Designing a minibinder for a STAS/SEC14 domain-containing protein

The target is a STAS/SEC14 domain-containing protein from Hyphomicrobiales.

Target sequence: MISFSIRGDGIIHLHLCPPYAETDEESYLAALDRIGEIERPYAMVVDISGHVHLSREGELRQAAWAKRTRTQISAHCLAVALVRETPNPRSQQSFSRLWNIPVHVTSDSDEAMRFATGHLPASGKRP

Starting binder sequence: MSEVQRAVAAYDRAADRSFDELRAIARAKDLTANFFVFSTKLGLFVGDIERAANDPDLTPEEKLARAGRIFDEMMASVERHREEFQ

Co-folded model of the target and the binder:
Amino acid sequence: MISFSIRGDGIIHLHLCPPYAETDEESYLAALDRIGEIERPYAMVVDISGHVHLSREGELRQAAWAKRTRTQISAHCLAVALVRETPNPRSQQSFSRLWNIPVHVTSDSDEAMRFATGHLPASGKRP
Amino acid sequence: MSEVQRAVAAYDRAADRSFDELRAIARAKDLTANFFVFSTKLGLFVGDIERAANDPDLTPEEKLARAGRIFDEMMASVERHREEFQ
Repeated sequence: MISFSIRGDGIIHLHLCPPYAETDEESYLAALDRIGEIERPYAMVVDISGHVHLSREGELRQAAWAKRTRTQISAHCLAVALVRETPNPRSQQSFSRLWNIPVHVTSDSDEAMRFATGHLPASGKRP
Repeated sequence: MSEVQRAVAAYDRAADRSFDELRAIARAKDLTANFFVFSTKLGLFVGDIERAANDPDLTPEEKLARAGRIFDEMMASVERHREEFQ
């Protein structure tokens, strides 16, 4: 199951959880395309549970997306919080260096949300 | 096919082999997030090689030298990720 939402405060929440279906890969890649089109400040919470596998083609498309959108993401994405059952600090360092943005990896979804919202201009719409 | 084009084609094949090799390792060890980062960096290196090879301000020799240095950095990155996936 793939859930994707854009909140009015600029939080994008992408949630990947079992049960996974054949159509979930296309739904995930479509969500990435929507993220790559955002032209205003945002922060992401990406919550992944269970075992997730993209096809070879899906992984190529994901990598092509990240390459194509790198400048746009670096300009507009202010932070990424990753929620994983077993957080990997090396992933935090790798993602941070890839996009040159703050990244936090945690098993606590409330902590992830606080991290992401803390990087938004709090009332950036109203200086 | 020019010497620059032959080198880039060889570098692209090496990148493709590295992608498939590390994909297999990452899937076996459930390291999909780490593979995402690796595969994106790999694509960036390939793009940088292509830009060097197509830079109109460079001589063919300069294109080869720059593309070769970027390729060496790419393969060092592949080796680092292989070690991390262990």

The structures and binding outcomes described here are all computed predictions, with no experimental measurements behind them.

1. What does R13A do to the starting design, the first incumbent? R13 sits in the binder's first helix and makes no lasting contact with the target. The variant scores about level with the incumbent, so the replacement is not kept. A13 has no steady partner either, although a hydrogen bond appears elsewhere, between the backbone of binder G43 and target K67. The long, charged side chain at position 13 seems dispensable.

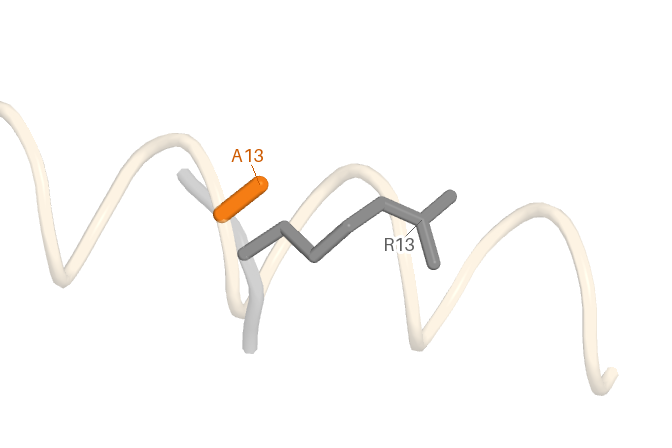
R13A, with the old side chain in gray and the new one in orange; target residues, blue in the close-ups, are too distant to be drawn here. Throughout, dashed lines are the polar contacts of just the one model drawn; the text follows the consensus of the predictions, so the two can differ.

2. How does the design respond to R51N? Binder R51, in the second helix, also has no steady partner on the target. The replacement is predicted to diminish binding sharply, and R51 stays. The variant cannot be placed on the target with confidence. Direct contacts do not explain this, though asparagine favors helices less than arginine does and may unsettle the binder's own fold.

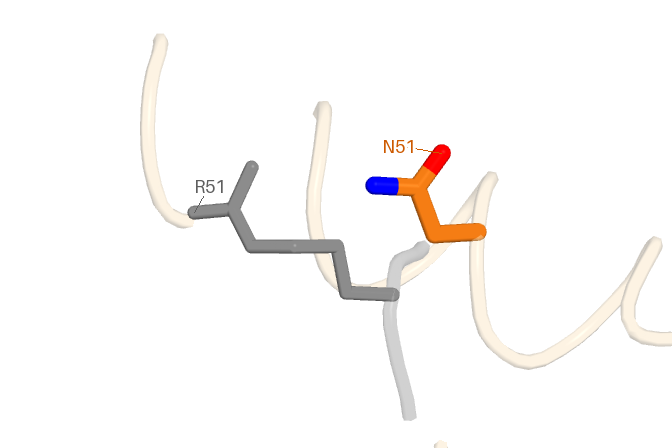
R51N in close-up, with no target residue near enough to be drawn.

3. What happens when F19Y adds a hydroxyl group to a ring in the first helix? Binder F19 rests against target E59 and L60. The modelled interface deteriorates badly, and the incumbent is retained. No reliable bound arrangement emerges, so the contacts of Y19 are unknown. One possibility is that the site lacks the room or the hydrogen-bond partner that a partly buried hydroxyl needs.

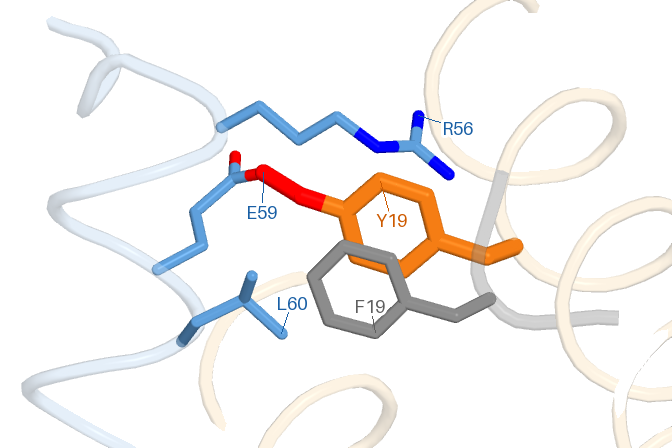
F19Y beside target R56, E59 and L60.

4. What comes of R27L, farther along the same helix? Binder R27 lies against target H53 and hydrogen-bonds to the backbone of target L54. This variant scores far below the incumbent and is set aside. Its position on the target is uncertain. Leucine offers a nonpolar surface, but its side chain cannot donate a hydrogen bond, so losing the link to the target backbone is a plausible cause.

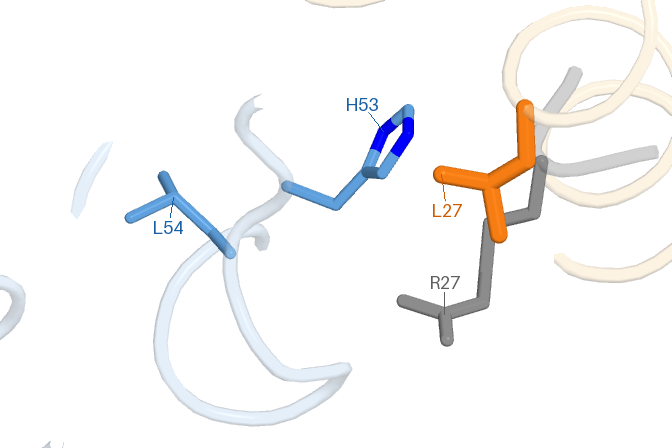
R27L with target H53 and L54.

5. How does A33R/N34T/F36S fare at the start of the second helix? Binder A33 only grazes target R84 and F95, binder N34 hydrogen-bonds to target S91, and binder F36 nestles among target Q62, W65, A66, F95 and W99. Together the replacements are expected to reduce affinity greatly, and none is kept. The model offers no dependable picture of this complex. Removing a well-surrounded aromatic ring and bringing a positive charge near target R84 could both hurt, but the variant cannot apportion the loss among its replacements.

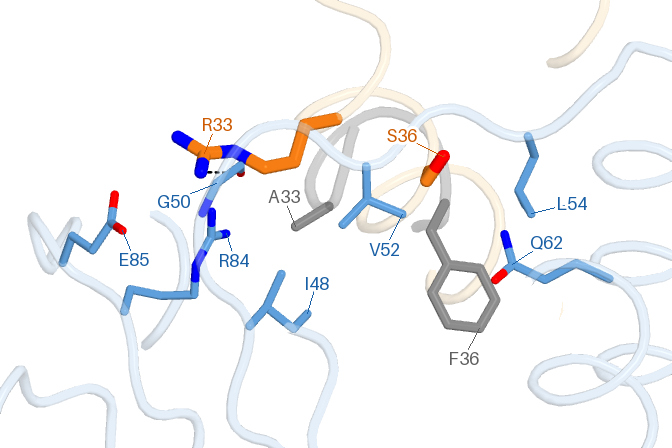
F36S and A33R, shown with target I48, G50, V52, L54, Q62, R84 and E85.

6. What is the effect of D16P? In the binder's first helix, D16 forms a salt bridge with target R56. Predicted binding falls steeply, leaving the incumbent in place. The variant has no trustworthy placement on the target. Proline removes the negative charge and also lacks the backbone amide hydrogen that knits a helix together, so the cause may be the missing bridge, a distorted helix or both.

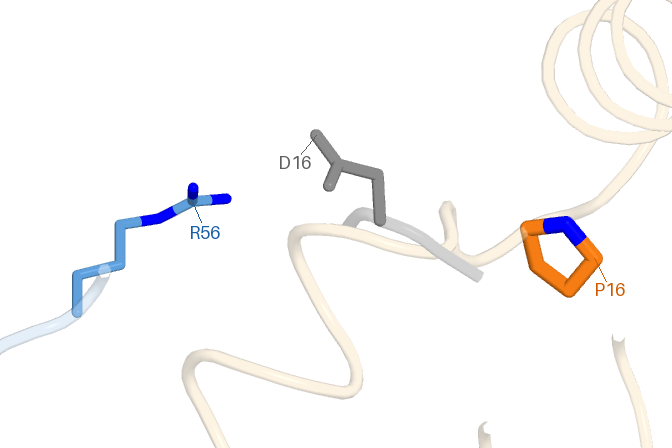
D16P near target R56, with the variant laid onto the incumbent's pose.

7. What if the first helix takes D20P/R23E/R27F? Binder D20 forms a salt bridge with target R56. Binder R23 forms one with target E59, lies along target R56 and E59, and hydrogen-bonds to the target's L54 backbone. Binder R27 bonds to that backbone too, while leaning on target H53. The combination scores far below the incumbent and is dropped. New contacts cannot be assigned reliably. A mid-helix proline, an acid facing target E59 and the loss of hydrogen-bond donors are all possible causes, and none is isolated here.

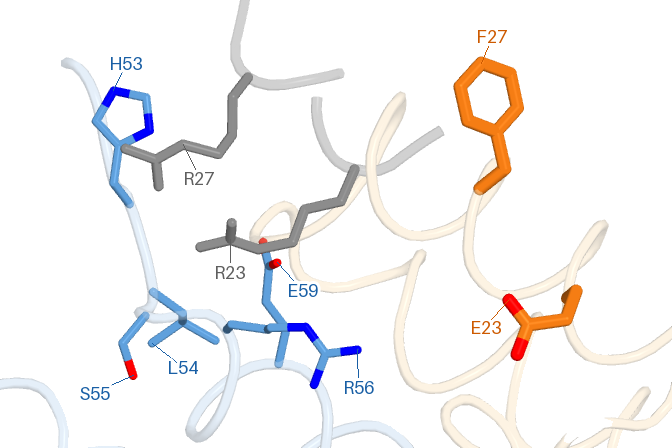
R23E and R27F overlaid on the incumbent's pose, with target H53, L54, S55, R56 and E59.

8. Does F19D change the picture at position 19? It puts a short acid in place of the binder ring that covers target E59 and L60. The replacement is predicted to diminish binding severely, so F19 remains. Again the binder finds no well-defined seat on the target. Tyrosine and aspartate differ greatly in size but are both more polar than phenylalanine, which suggests that this site prefers a wholly nonpolar side chain.

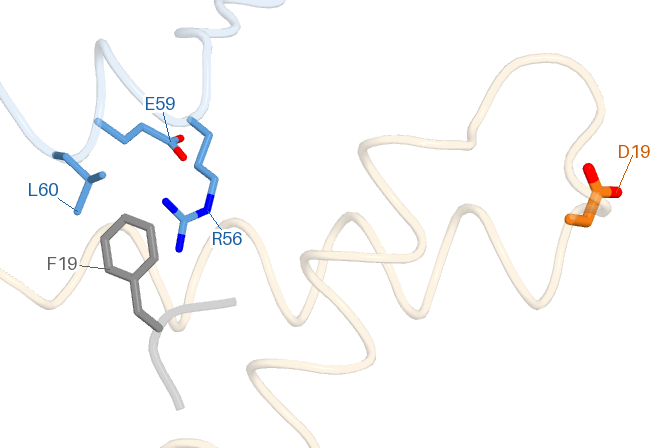
F19D superimposed on the incumbent's pose, beside target R56, E59 and L60.

9. What does T32P/A33D/L44M bring to the second helix? Binder T32 just brushes target V52, binder A33 makes only glancing contact with target R84 and F95, and binder L44 rests on target K67 and R70. The modelled interface improves greatly, and this variant becomes the incumbent with all three replacements. D33 forms a salt bridge with target R84 and sits against target S91 and F95. M44 keeps the leucine's partners and also reaches target L98, while P32 lightly touches target R84. The new charge pair is an attractive explanation, but proline is often comfortable at the start of a helix and flexible methionine may fit better, so the credit belongs to the set.

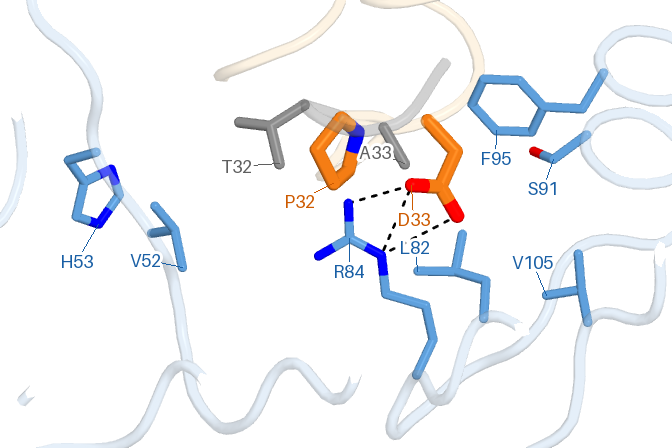
A33D and T32P among target V52, H53, L82, R84, S91, F95 and V105.

10. How does the new incumbent take V37K? Binder V37, in the second helix, is tucked against target S94 and F95. A large reduction in affinity is expected, and the valine is retained. K37 makes no sustained contact with the target, and a hydrogen bond between binder N34 and target N88 disappears. A compact nonpolar side chain probably suits the surface around target F95 better than a long one whose charge needs water.

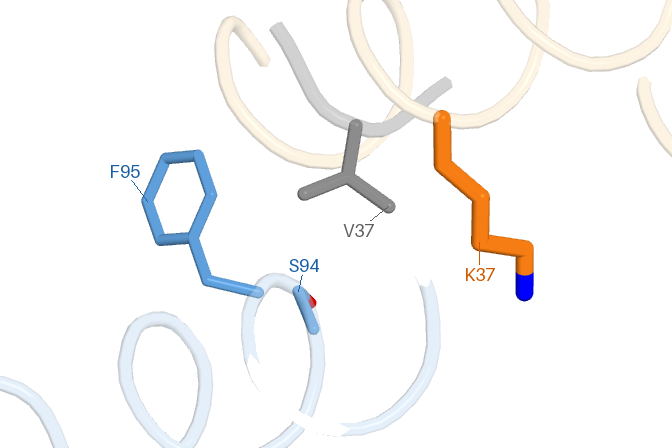
V37K next to target S94 and F95.

11. What follows from D20A? This removes the acid in the binder's first helix that pairs with target R56. The variant scores far below the incumbent and is not carried forward. A20 has no steady partner, binder F19 loses its contact with target L60, and binder R23 no longer lies closely along target R56 and E59. Binder R27, M44 and D48 gain contacts with target H53, A66 and K67, respectively, without making up the difference. Since alanine suits helices well, the likely cause is the lost salt bridge, which may also hold its neighbors in position.

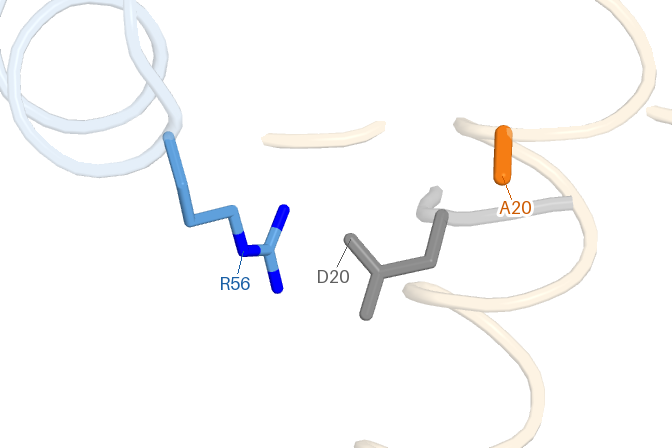
D20A with target R56.

12. Where does S39E leave the design? Binder S39 is a small residue in the second helix that scarcely reaches target A63. The modelled interface deteriorates greatly, so the serine stays. How the variant would sit on the target is unresolved. Glutamate may be too large for the space, and its charge could be repelled by target E59 nearby. A light contact need not mean that there is room to spare.

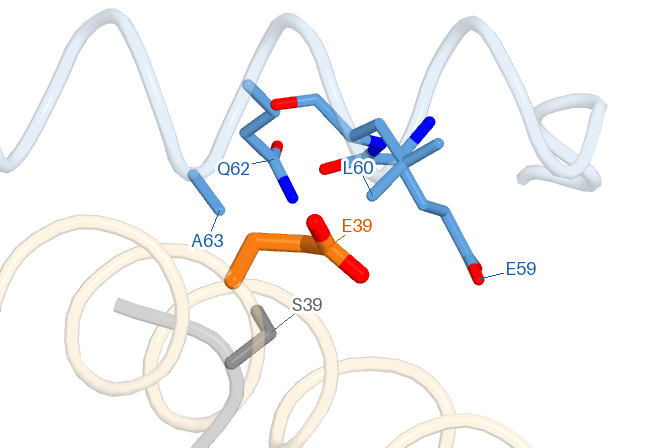
S39E placed on the incumbent's pose, with target E59, L60, Q62 and A63.

13. What does F36V do on its own? In the incumbent, this ring on the binder's second helix presses against target Q62, A66 and F95. The replacement is expected to reduce affinity substantially and is discarded. Of those partners, V36 reaches only F95. Valine is still hydrophobic, so the result suggests that the site needs enough bulk to span the gap between target helices. That reading also fits the earlier variant containing F36S.

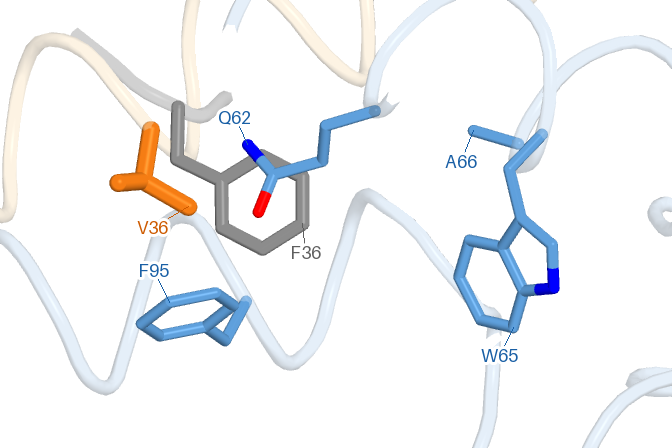
F36V amid target Q62, W65, A66 and F95.

14. How does G47S compare with the incumbent? Binder G47, farther along the second helix, is only marginally in touch with target K67. The variant scores above the incumbent and takes its place. S47 hydrogen-bonds to target K67, and a salt bridge appears elsewhere between binder E84 and target R97. These polar contacts may account for the gain, and exchanging a flexible glycine for serine may also steady the helix.

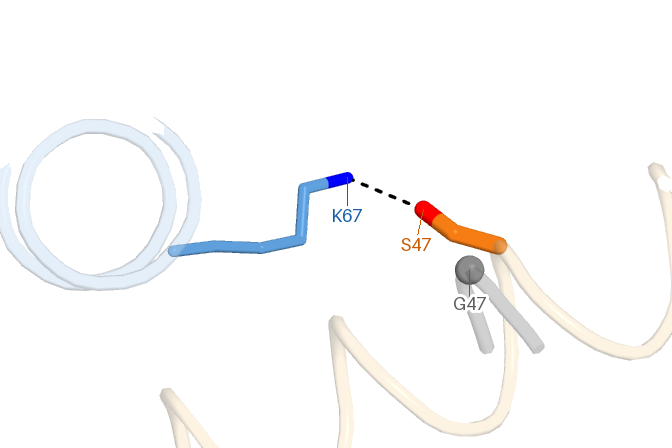
G47S beside target K67.

15. And what of G43L, one helical turn earlier? Binder G43 likewise only skims target K67. The replacement is predicted to boost binding, and the variant becomes the incumbent. L43 settles onto target A63 and A64. Binder F36 gains contact with target W65 while losing target W99, and binder S47 now rests against target K67 without the hydrogen bond. Leucine probably helps by covering a nonpolar patch of small side chains that glycine leaves open, and it also favors a helical backbone.

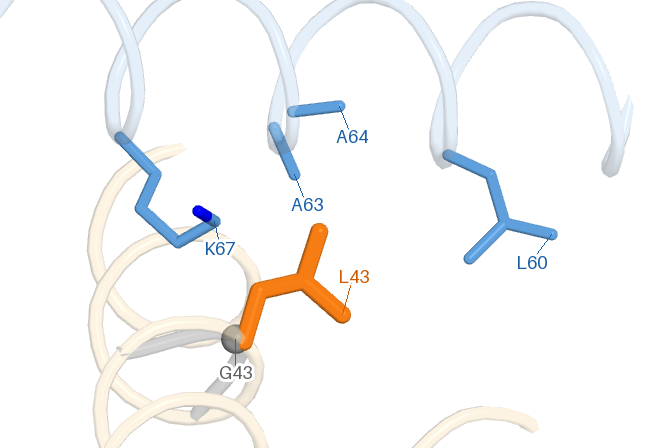
G43L with target L60, A63, A64 and K67.

16. What happens when E84R reverses a charge in the third helix? In the incumbent, binder E84 is linked to target R90 by a backbone hydrogen bond. Predicted binding is essentially unchanged, and E84 is kept. The new arginine preserves that bond while bringing its positive charge close to target R97. A backbone bond need not depend on the side chain, and flexible, exposed charges may tolerate one another, which could explain the indifference.

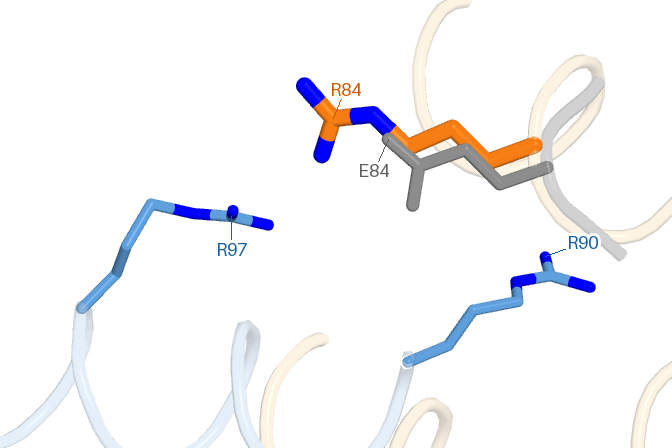
E84R near target R90 and R97.

17. What difference does N34E make? By now binder N34, early in the second helix, has only faint contact with target N88, R90, S91 and S94. The variant scores about the same as the incumbent, which stays. E34 hydrogen-bonds to target N88 and to the backbone of target S91, and lies against target R90. These added contacts bring no clear benefit, perhaps because they only repay the cost of drawing a charged group out of water.

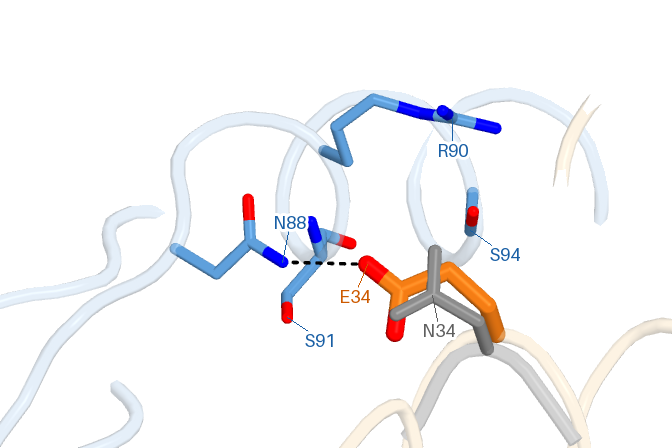
N34E with target N88, R90, S91 and S94.

The best design overall is variant 15, which carries T32P/A33D/G43L/L44M/G47S. It scores far above the starting design, and its interface is predicted with confidence.

Final binder sequence: MSEVQRAVAAYDRAADRSFDELRAIARAKDLPDNFFVFSTKLLMFVSDIERAANDPDLTPEEKLARAGRIFDEMMASVERHREEFQ

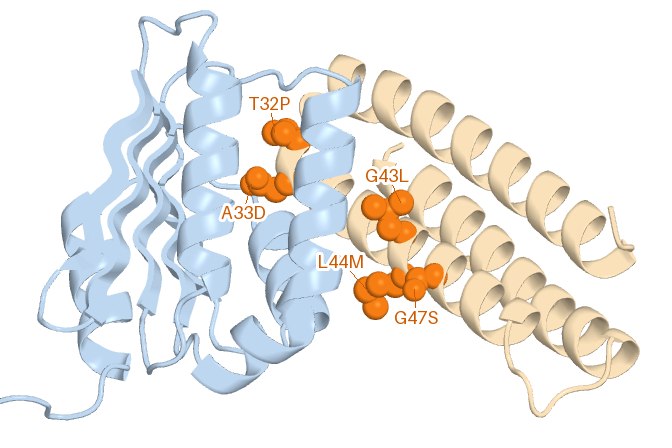
The whole final complex, with the target in pale blue, the binder in pale orange and the side chains that differ from the start as orange spheres.

What, then, does this target want from a binder? The predictions favor a largely nonpolar face on the second helix. At its center is a large aromatic residue, binder F36, against target Q62, W65, A66 and F95. Beside it, the compact binder V37 meets target S94, F95 and L98, and a leucine at binder position 43 covers target A63 and A64. Binder M44 lies along target K67 and R70, and serine is preferred to glycine at binder position 47, next to that same lysine. Binder F35 and T40 complete this face, though neither is varied here.

Around that core, the predictions favor complementary charges. Binder D20 pairs with target R56, binder R23 with target E59, and binder D33 with target R84. The evidence is most direct for D20, since the other two change only alongside further replacements. The first helix also does best with phenylalanine at position 19, over target E59 and L60.

The predictions argue against polar groups at binder position 19, a small side chain at 36, lysine at 37, glutamate at 39 and proline within the first helix. They also favor leaving binder R27 and R51 alone, even though neither is a main contact in the final complex. Positions 13, 34 and 84 tolerate the replacements tried, with no predicted gain.